# An antibody Fv against a DUF982 domain-containing protein

The surface this antibody covered on its target, a DUF982 domain-containing protein from Alphaproteobacteria, ran from the N-terminal loop across a short strand and onto neighbouring helices.

Target sequence: MIEIYWGSPLTLVISEDGDTKKFTTIEQAYYWLNKKWPVTDKARDRAIELIDAAMNCLAPVSAARLAFVSAARTAGFIPDYDLVEVSPGV

Starting Fv: VH: QVQLVQSGAEVKKPGASVKVSCKASGYTLEDFFLHWVRQAPGQGLEWMGYIIPLSGRAKYAQNFQDRVTMTRDTSISTAYMELSRLRSDDTAVYYCARNDIMKFTYAFDYWGQGTTVTVSS VL: DIVMSQSPSSLSASVGDRVTITCKSSQSLYDSNVEKNLLAWYQQKPGKSPKLLIYWASTRESGVPDRFSGSGSGTDFTLTISSLQPEDFATYYCQQGAGPITFGQGTKLEIK

Backbone model:
Amino acid sequence: MIEIYWGSPLTLVISEDGDTKKFTTIEQAYYWLNKKWPVTDKARDRAIELIDAAMNCLAPVSAARLAFVSAARTAGFIPDYDLVEVSPGV
Amino acid sequence: QVQLVQSGAEVKKPGASVKVSCKASGYTLEDFFLHWVRQAPGQGLEWMGYIIPLSGRAKYAQNFQDRVTMTRDTSISTAYMELSRLRSDDTAVYYCARNDIMKFTYAFDYWGQGTTVTVSS
Amino acid sequence: DIVMSQSPSSLSASVGDRVTITCKSSQSLYDSNVEKNLLAWYQQKPGKSPKLLIYWASTRESGVPDRFSGSGSGTDFTLTISSLQPEDFATYYCQQGAGPITFGQGTKLEIK
């Protein structure tokens, strides 16, 4: 594998119509944050920074994934799967 | 129309370097990984590595790690591959080929026309 | 590196024949994250660059005639041409993407 997996693929709901986009590698997330992101906020900039650091082996891939999820939420996207780390309705 | 147009044929002596260009048109260079693949006369295909044009980061096949450099200039939609310390067995046709960042196929849907590099003493 | 072995190395067949080319990898090409086998097939005619036929082992690239099909999984893969045409004279390569990219040695197909 010539790209970097960041754990299981992350699926985001990207529109009110329920369209989704699947992110399997940190390179895919890097591309989308730079070219397809609907906002320019601090969470986006932080996610780009941490993904770039992870590509250079200077930060954990897990930190880059968390930053991407945070940026997705501030951009108005909805992660399709959120069960492992969050209790429902609590 | 998607095209990858490569620089012209090169004749080099052993020990020299060669730099091949690959100009993308009909699409945005940053939307695809760009790979380099070579083919010696009468032989199969050999992968050399790839560049991420958005970041400029490259990864090289182990056999080329110490002799190859891949770069790009996004302002002119052009990628470059430089191979140093040339020897006669580097005689080949050199191709650039693209791979969609988001599709996760690791397949090359468009190829440049190839650049013949001949290394002779 | 993942070794890709094609067979046969060459063959001759007549127009209208069904042709199969096999490709075997030294390790599984299945990627559990994308749920696909990372294997592609290419056609190359003399003096030309390769042309993508099949990706993900069995998905036909846009514009490729439906007489070309791919099958297989894990380590064993097949390219099938269901009714050979004169323009199918070429060399065919398989290619894996599960590790650093490697290609099979090629299969030369000659039309009688």

All structures and binding effects described here were predicted by computation, and none was measured. Numbering is sequential along each chain and follows no antibody scheme. Each variant was compared with the parent sequence, meaning the best design up to that point.

## 1. Heavy-chain T28D

Heavy-chain Thr28, in CDR-H1, only grazed target Lys35. Placed in the starting sequence, T28D appeared favorable to predicted binding and was carried forward. The new aspartate formed a salt bridge with that lysine, as did heavy-chain Asp31, so charge complementarity probably explained the gain.

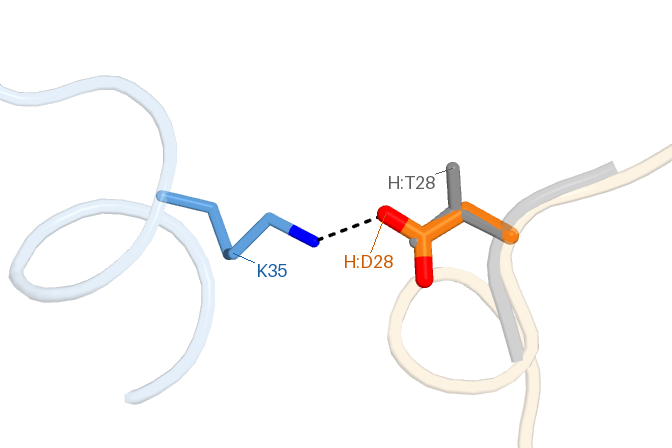
Heavy-chain T28D beside target Lys35, with the old side chain gray, the new one orange and the target residue blue. Each close-up shows one of several predicted models, with close polar atoms joined by dashes; a bond that most other predictions lack is treated as absent in the text.

## 2. Light-chain D31N

Light-chain Asp31, in CDR-L1, hydrogen-bonded to target Tyr5. D31N was predicted to render the binder far less potent and was dropped. No reliable bound structure emerged, and since asparagine can also hydrogen-bond, the original contact did not explain the loss.

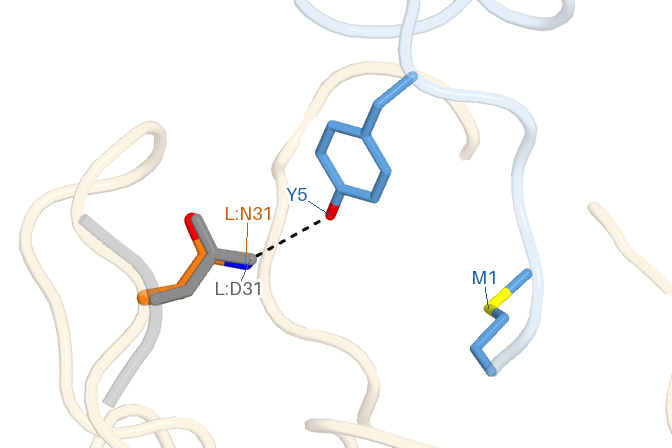
Light-chain D31N near target Met1 and Tyr5.

## 3. Heavy-chain D31F

Heavy-chain Asp31, in CDR-H1, lay against target Tyr31, hydrogen-bonded to it and paired with target Lys35. Computed binding after D31F was much worse than that of the parent sequence, which was retained. The binding mode was uncertain, but phenylalanine's inability to supply either polar interaction was a likely cause.

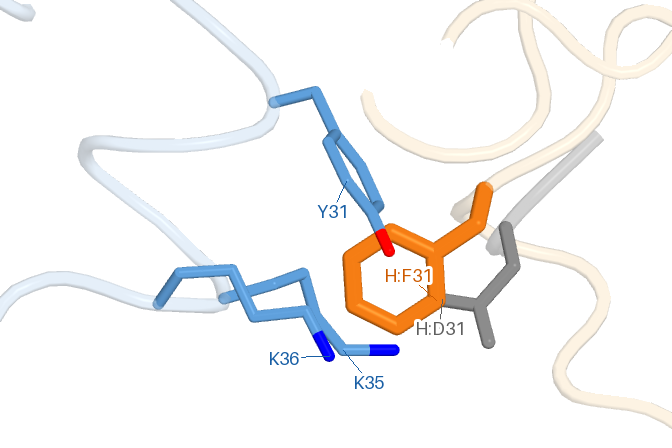
Heavy-chain D31F, overlaid on the parent pose, with target Tyr31, Lys35 and Lys36.

## 4. Heavy-chain D28Y, L54Y and S55Y

Heavy-chain Asp28 paired with target Lys35. In CDR-H2, Leu54 rested on target Tyr30, Tyr31, Asn34 and Lys35, and Ser55 on target Tyr30. The binder bearing all three tyrosines was expected to engage the target far less tightly, and was set aside. It could not be placed with confidence. Lost charge or crowding against the helix may have contributed, though no mutation could be singled out.

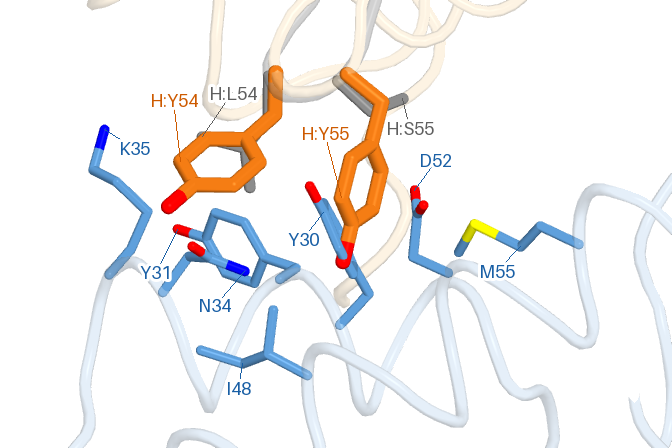
Heavy-chain L54Y and S55Y, overlaid on the parent pose, near target Tyr30, Tyr31, Asn34 and Lys35.

## 5. Light-chain N33I

Light-chain Asn33, in CDR-L1, touched target Tyr5, Pro9 and Thr24 and made a backbone hydrogen bond to target Lys22. N33I was a large predicted regression from the parent sequence and was not kept. There was no trustworthy complex to inspect, but a branched hydrophobic side chain may have suited this partly polar spot poorly.

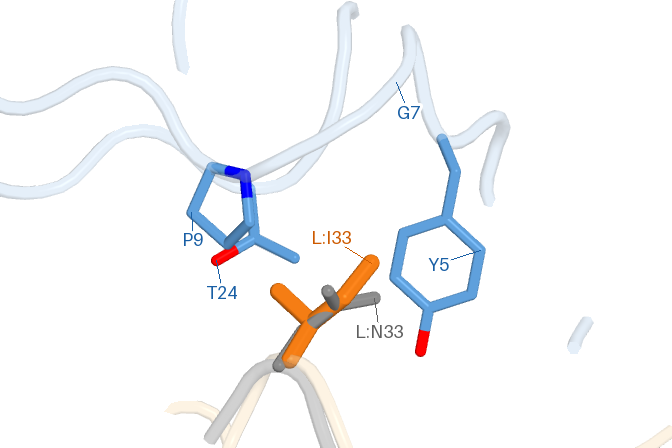
Light-chain N33I, overlaid on the parent pose, with target Tyr5, Pro9 and Thr24.

## 6. Heavy-chain R57M

Heavy-chain Arg57, in CDR-H2, leaned on target Met55. In the prediction, R57M seemed strongly unfavorable to binding, so arginine stayed. The variant's placement was unresolved. Methionine could offer similar packing, which left the size of the loss unexplained.

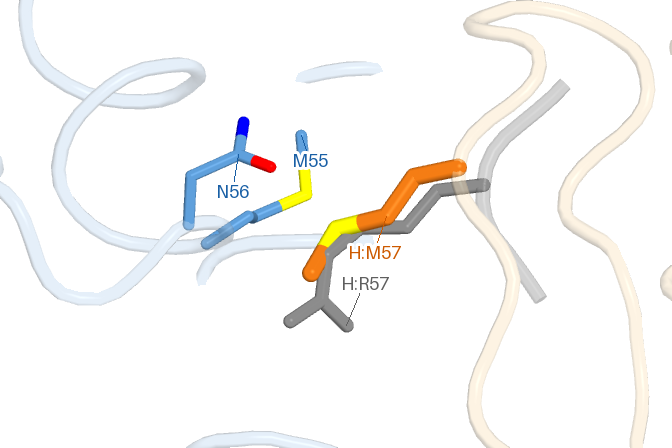
Heavy-chain R57M beside target Met55 and Asn56.

## 7. Heavy-chain M102Y

Heavy-chain Met102, in CDR-H3, nestled among target Lys21, Phe23, Gln28, Tyr31 and Trp32. M102Y rendered the modelled binder much less potent and was discarded. No dependable pose resulted. Presumably a flexible methionine fitted between strand and helix where a broad, rigid ring could not.

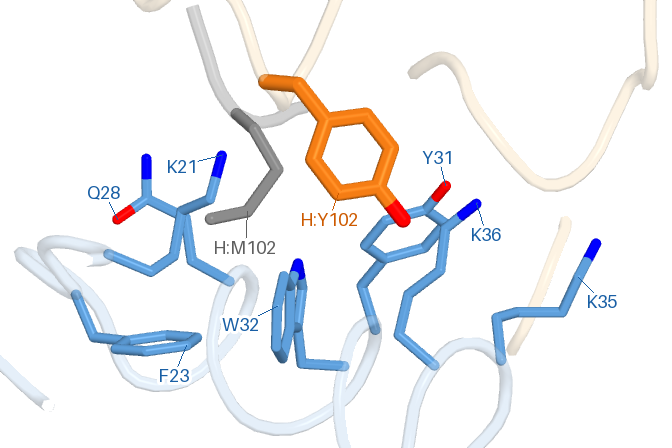
Heavy-chain M102Y, overlaid on the parent pose, among target Lys21, Phe23, Gln28, Tyr31 and Trp32.

## 8. Heavy-chain Y50H, L54I and I101L

Heavy-chain Tyr50, in CDR-H2, packed against target Ile2 and hydrogen-bonded to its backbone. Heavy-chain Leu54 covered the helix around target Tyr30, while heavy-chain Ile101, in CDR-H3, touched target Gln28 and Tyr31, with a backbone hydrogen bond to the former. Predicted binding after these mutations was far worse, and the parent sequence stood. The complex was poorly defined. Altered reach and branching may have mattered, but the three effects were inseparable.

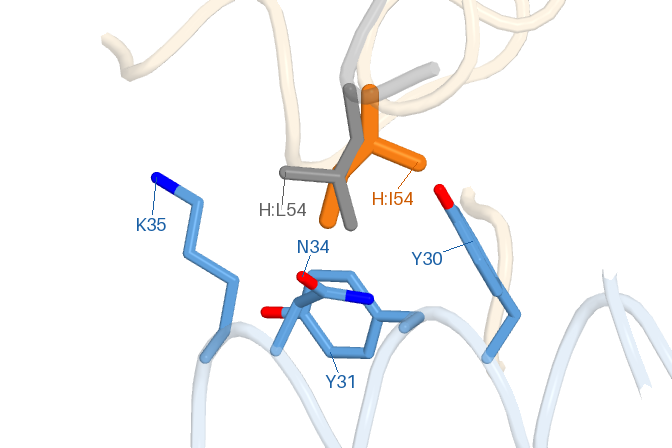
Heavy-chain L54I against target Tyr30, Tyr31, Asn34 and Lys35.

## 9. Heavy-chain I52F

Heavy-chain Ile52, in CDR-H2, scarcely reached target Glu27. The binder bearing I52F was predicted to engage the target more tightly and became the parent sequence. The ring packed against target Glu27, Tyr30 and Met55, apparently filling space that isoleucine had left open.

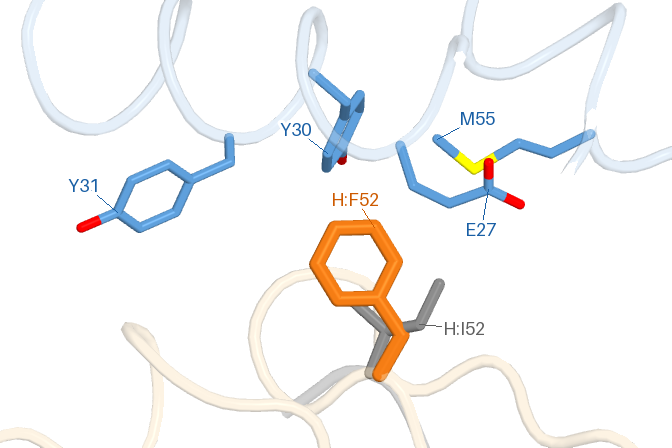
Heavy-chain I52F with target Glu27, Tyr30 and Met55.

## 10. Heavy-chain D31I

Heavy-chain Asp31 still held target Tyr31 by packing and a hydrogen bond, and target Lys35 by a salt bridge. D31I marked a steep decline in computed binding and was rejected. Like phenylalanine, isoleucine gave no convincing pose, suggesting that hydrophobic contact could not replace the carboxylate here.

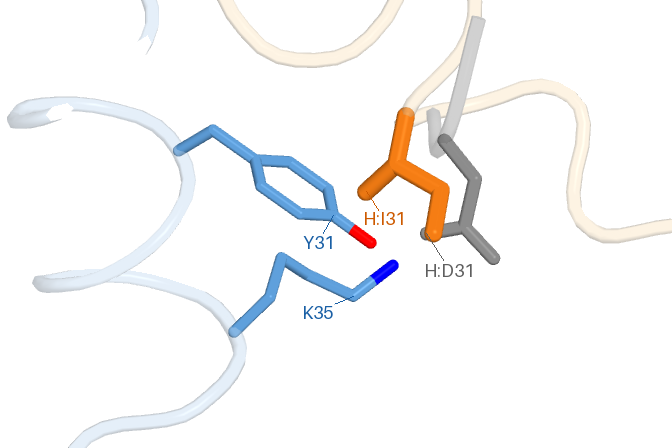
Heavy-chain D31I, overlaid on the parent pose, with target Tyr31 and Lys35.

## 11. Heavy-chain F104L

Heavy-chain Phe104, in CDR-H3, lay on target Tyr5 and Thr25. F104L appeared to favor binding in the model and was adopted. Leucine touched target Thr24 and Gln28 instead, and light-chain Asp31 now packed against target Tyr5. The backbone hydrogen bond to target Gln28 passed from heavy-chain Ile101, which also stopped packing there, to heavy-chain Met102, which lost contact with target Lys21. The smaller side chain may have let the loop settle more comfortably.

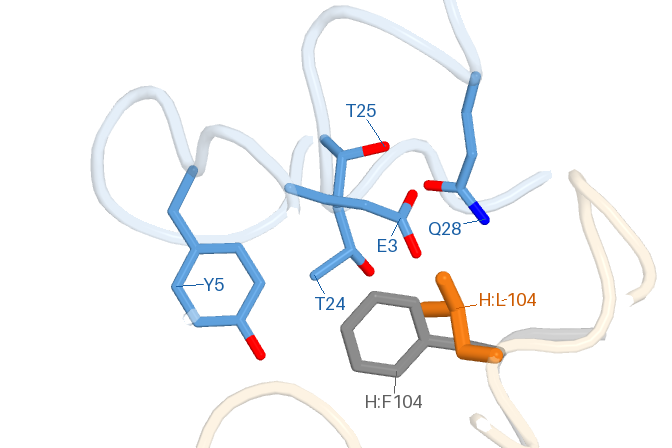
Heavy-chain F104L among target Tyr5, Thr24, Thr25 and Gln28.

## 12. Heavy-chain S55A with light-chain D31N and N33S

Heavy-chain Ser55 touched target Tyr30, and light-chain Asp31 packed against and hydrogen-bonded to target Tyr5. Light-chain Asn33 met target Tyr5 and Pro9, with a backbone hydrogen bond to target Lys22. Together the mutations were predicted to render the binder more potent, and all three were kept.

Those contacts survived, and heavy-chain Tyr106 gained a hydrogen bond to target Tyr5, which may have helped. Light-chain D31N had fared very badly alone, so its effect apparently depended on its surroundings, whether the accompanying mutations or those adopted in between.

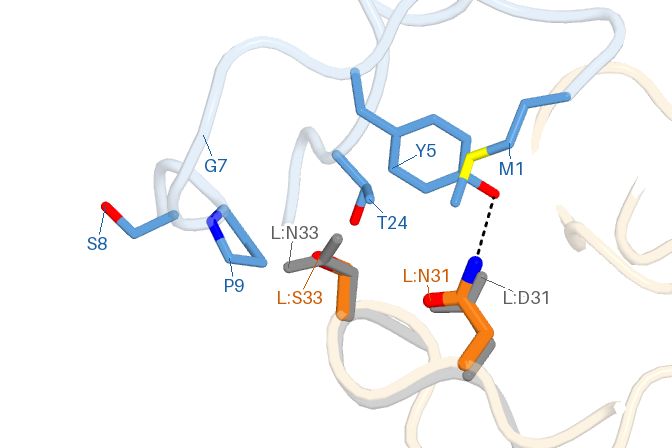
Light-chain D31N and N33S near target Tyr5, Pro9 and Thr24.

## 13. Heavy-chain D31S, F33L and Y50Q

Heavy-chain Asp31 engaged target Tyr31 and Lys35, its CDR-H1 neighbour Phe33 covered target Glu3 and Glu27, and heavy-chain Tyr50 held target Ile2. Modelled binding after these mutations fell far below that of the parent sequence, and none was retained.

Glutamine preserved the contacts with target Ile2, but leucine lost target Glu27 and serine kept only the packing against target Tyr31. Among other shifts, heavy-chain Asp28 traded its salt bridge for a hydrogen bond to target Tyr31, and heavy-chain Met102 lost target Phe23. Reduced pairing with target Lys35 was one plausible contributor.

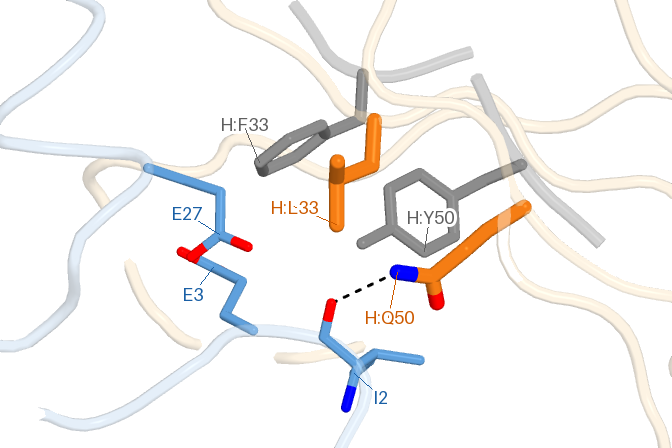
Heavy-chain F33L and Y50Q with target Ile2, Glu3 and Glu27.

## 14. Heavy-chain E30D and L104F with light-chain G99Y

Heavy-chain Glu30, in CDR-H1, formed a salt bridge with target Lys35, and heavy-chain Leu104 touched target Thr24 and Gln28. Light-chain Gly99, in CDR-L3, brushed target Met1 and Ile2. This variant was expected to engage the target much less tightly and was dropped.

The shorter aspartate lost the salt bridge, and phenylalanine returned to target Tyr5, whose hydrogen bond with heavy-chain Tyr106 disappeared. The new tyrosine covered target Met1 and Ile2, but heavy-chain Trp47 lost its contact with the latter. The added packing seemingly failed to offset these losses.

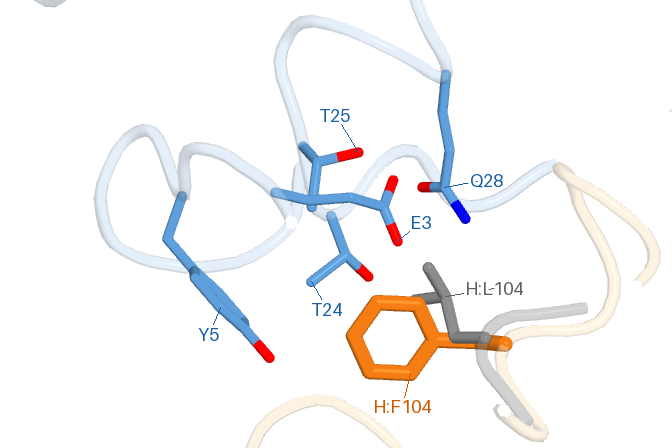
Heavy-chain L104F near target Tyr5, Thr24 and Gln28.

## 15. Heavy-chain N99R

Heavy-chain Asn99, in CDR-H3, had no consistent contact with the target. N99R was a predicted improvement on the parent sequence and was carried forward. Arginine formed a salt bridge with target Glu3, and its length and positive charge probably accounted for the gain.

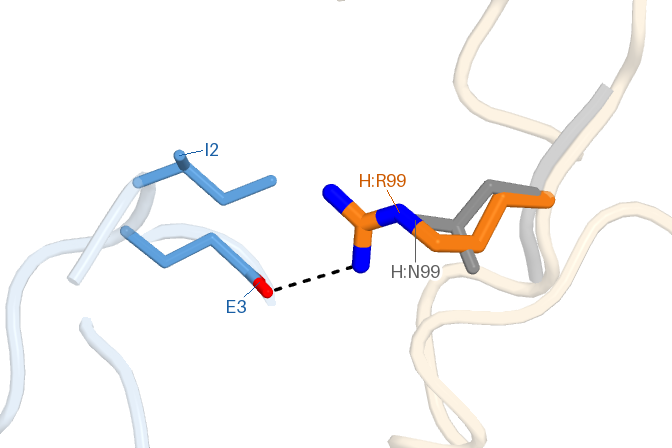
Heavy-chain N99R beside target Ile2 and Glu3.

## 16. Heavy-chain F33E

Heavy-chain Phe33 lay across target Glu3 and Glu27. F33E looked highly unfavorable to computed binding, so phenylalanine remained. The mutation removed that packing and put a carboxylate close to target Glu3, making charge repulsion a likely part of the penalty.

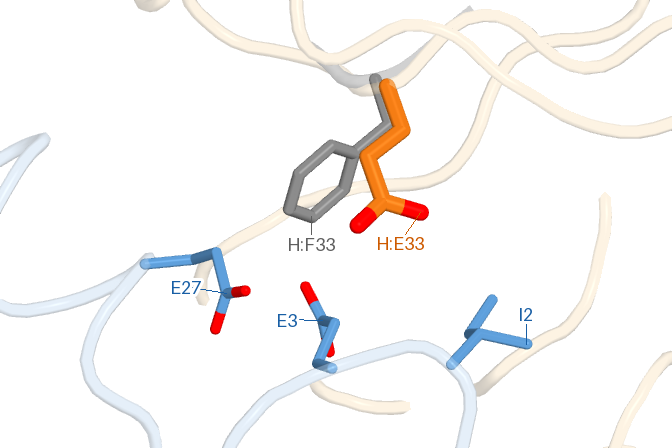
Heavy-chain F33E near target Glu3 and Glu27.

## 17. Heavy-chain D31L, K59W and M102I

Heavy-chain Asp31 engaged target Tyr31 and Lys35, and Lys59 in CDR-H2 hydrogen-bonded to the backbone of target Ile2. Heavy-chain Met102 sat between the target's strand and helix. The combination was predicted to leave the binder far less potent and was discarded.

Leucine and tryptophan offered only packing where there had been polar bonds. Isoleucine kept target Gln28 and Tyr31 but no longer reached target Lys21, Phe23 or Trp32. Any of these changes could have contributed.

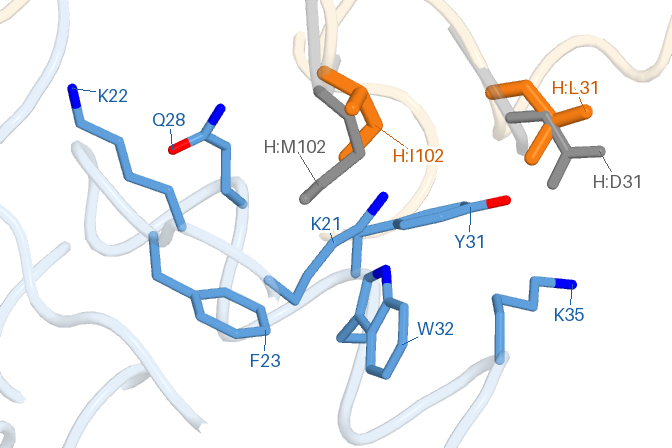
Heavy-chain D31L and M102I with target Phe23, Gln28, Tyr31, Trp32 and Lys35.

## 18. Heavy-chain F52N

Heavy-chain Phe52 packed against target Glu27, Tyr30 and Met55. Predicted binding after F52N was worse than that of the parent sequence, which was kept. Like the original isoleucine, asparagine only skimmed target Glu27, supporting the idea that the ring helped by filling this space.

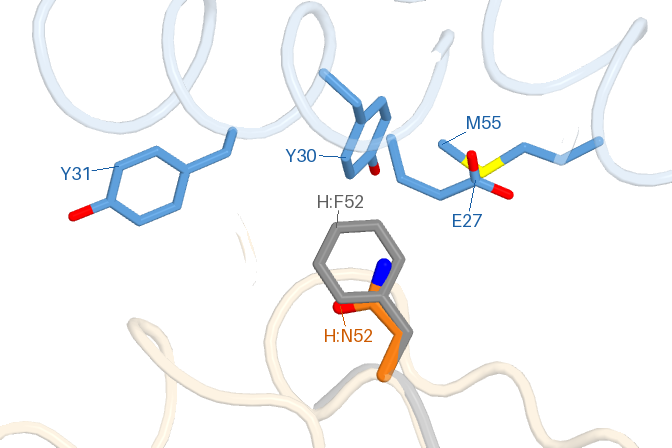
Heavy-chain F52N with target Glu27, Tyr30 and Met55.

## The resulting design

Variant 15 ranked best overall, with predicted binding far better than that of the starting Fv. It carried heavy-chain T28D, I52F, S55A, N99R and F104L, and light-chain D31N and N33S.

Final Fv: VH: QVQLVQSGAEVKKPGASVKVSCKASGYDLEDFFLHWVRQAPGQGLEWMGYIFPLAGRAKYAQNFQDRVTMTRDTSISTAYMELSRLRSDDTAVYYCARRDIMKLTYAFDYWGQGTTVTVSS VL: DIVMSQSPSSLSASVGDRVTITCKSSQSLYNSSVEKNLLAWYQQKPGKSPKLLIYWASTRESGVPDRFSGSGSGTDFTLTISSLQPEDFATYYCQQGAGPITFGQGTKLEIK

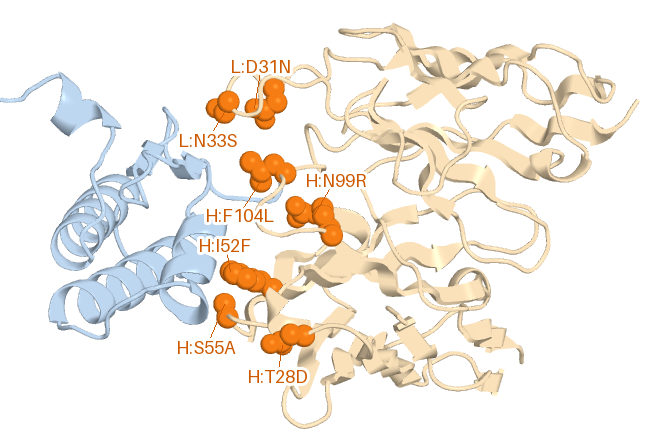
The final complex, with the target pale blue, the binder pale orange and side chains that differ from the start as orange spheres.

## What this target wants from a binder

The predictions favored complementary charge in two places. Target Lys35 was best met by the acidic heavy-chain Asp28, Glu30 and Asp31, and target Glu3 by the long, basic heavy-chain Arg99.

For packing, they favored aromatic rings at heavy-chain 33 and 52, a flexible methionine at 102, and leucine over phenylalanine at 104. The best model also kept heavy-chain Leu54 and Arg57 against the helices, and heavy-chain Tyr50 and Lys59 bonded to the backbone of target Ile2, although of these only Arg57 was tested alone. Around target Tyr5 it used heavy-chain Tyr106 and the small, polar light-chain Asn31 and Ser33, a pair favored only as part of a combined change.

The predictions argued against hydrophobic residues at heavy-chain 31, an acid at heavy-chain 33, methionine at heavy-chain 57, tyrosine at heavy-chain 102 and isoleucine at light-chain 33. Larger side chains were favored at heavy-chain 52 and 99, where the original residues had made little or no contact with the target.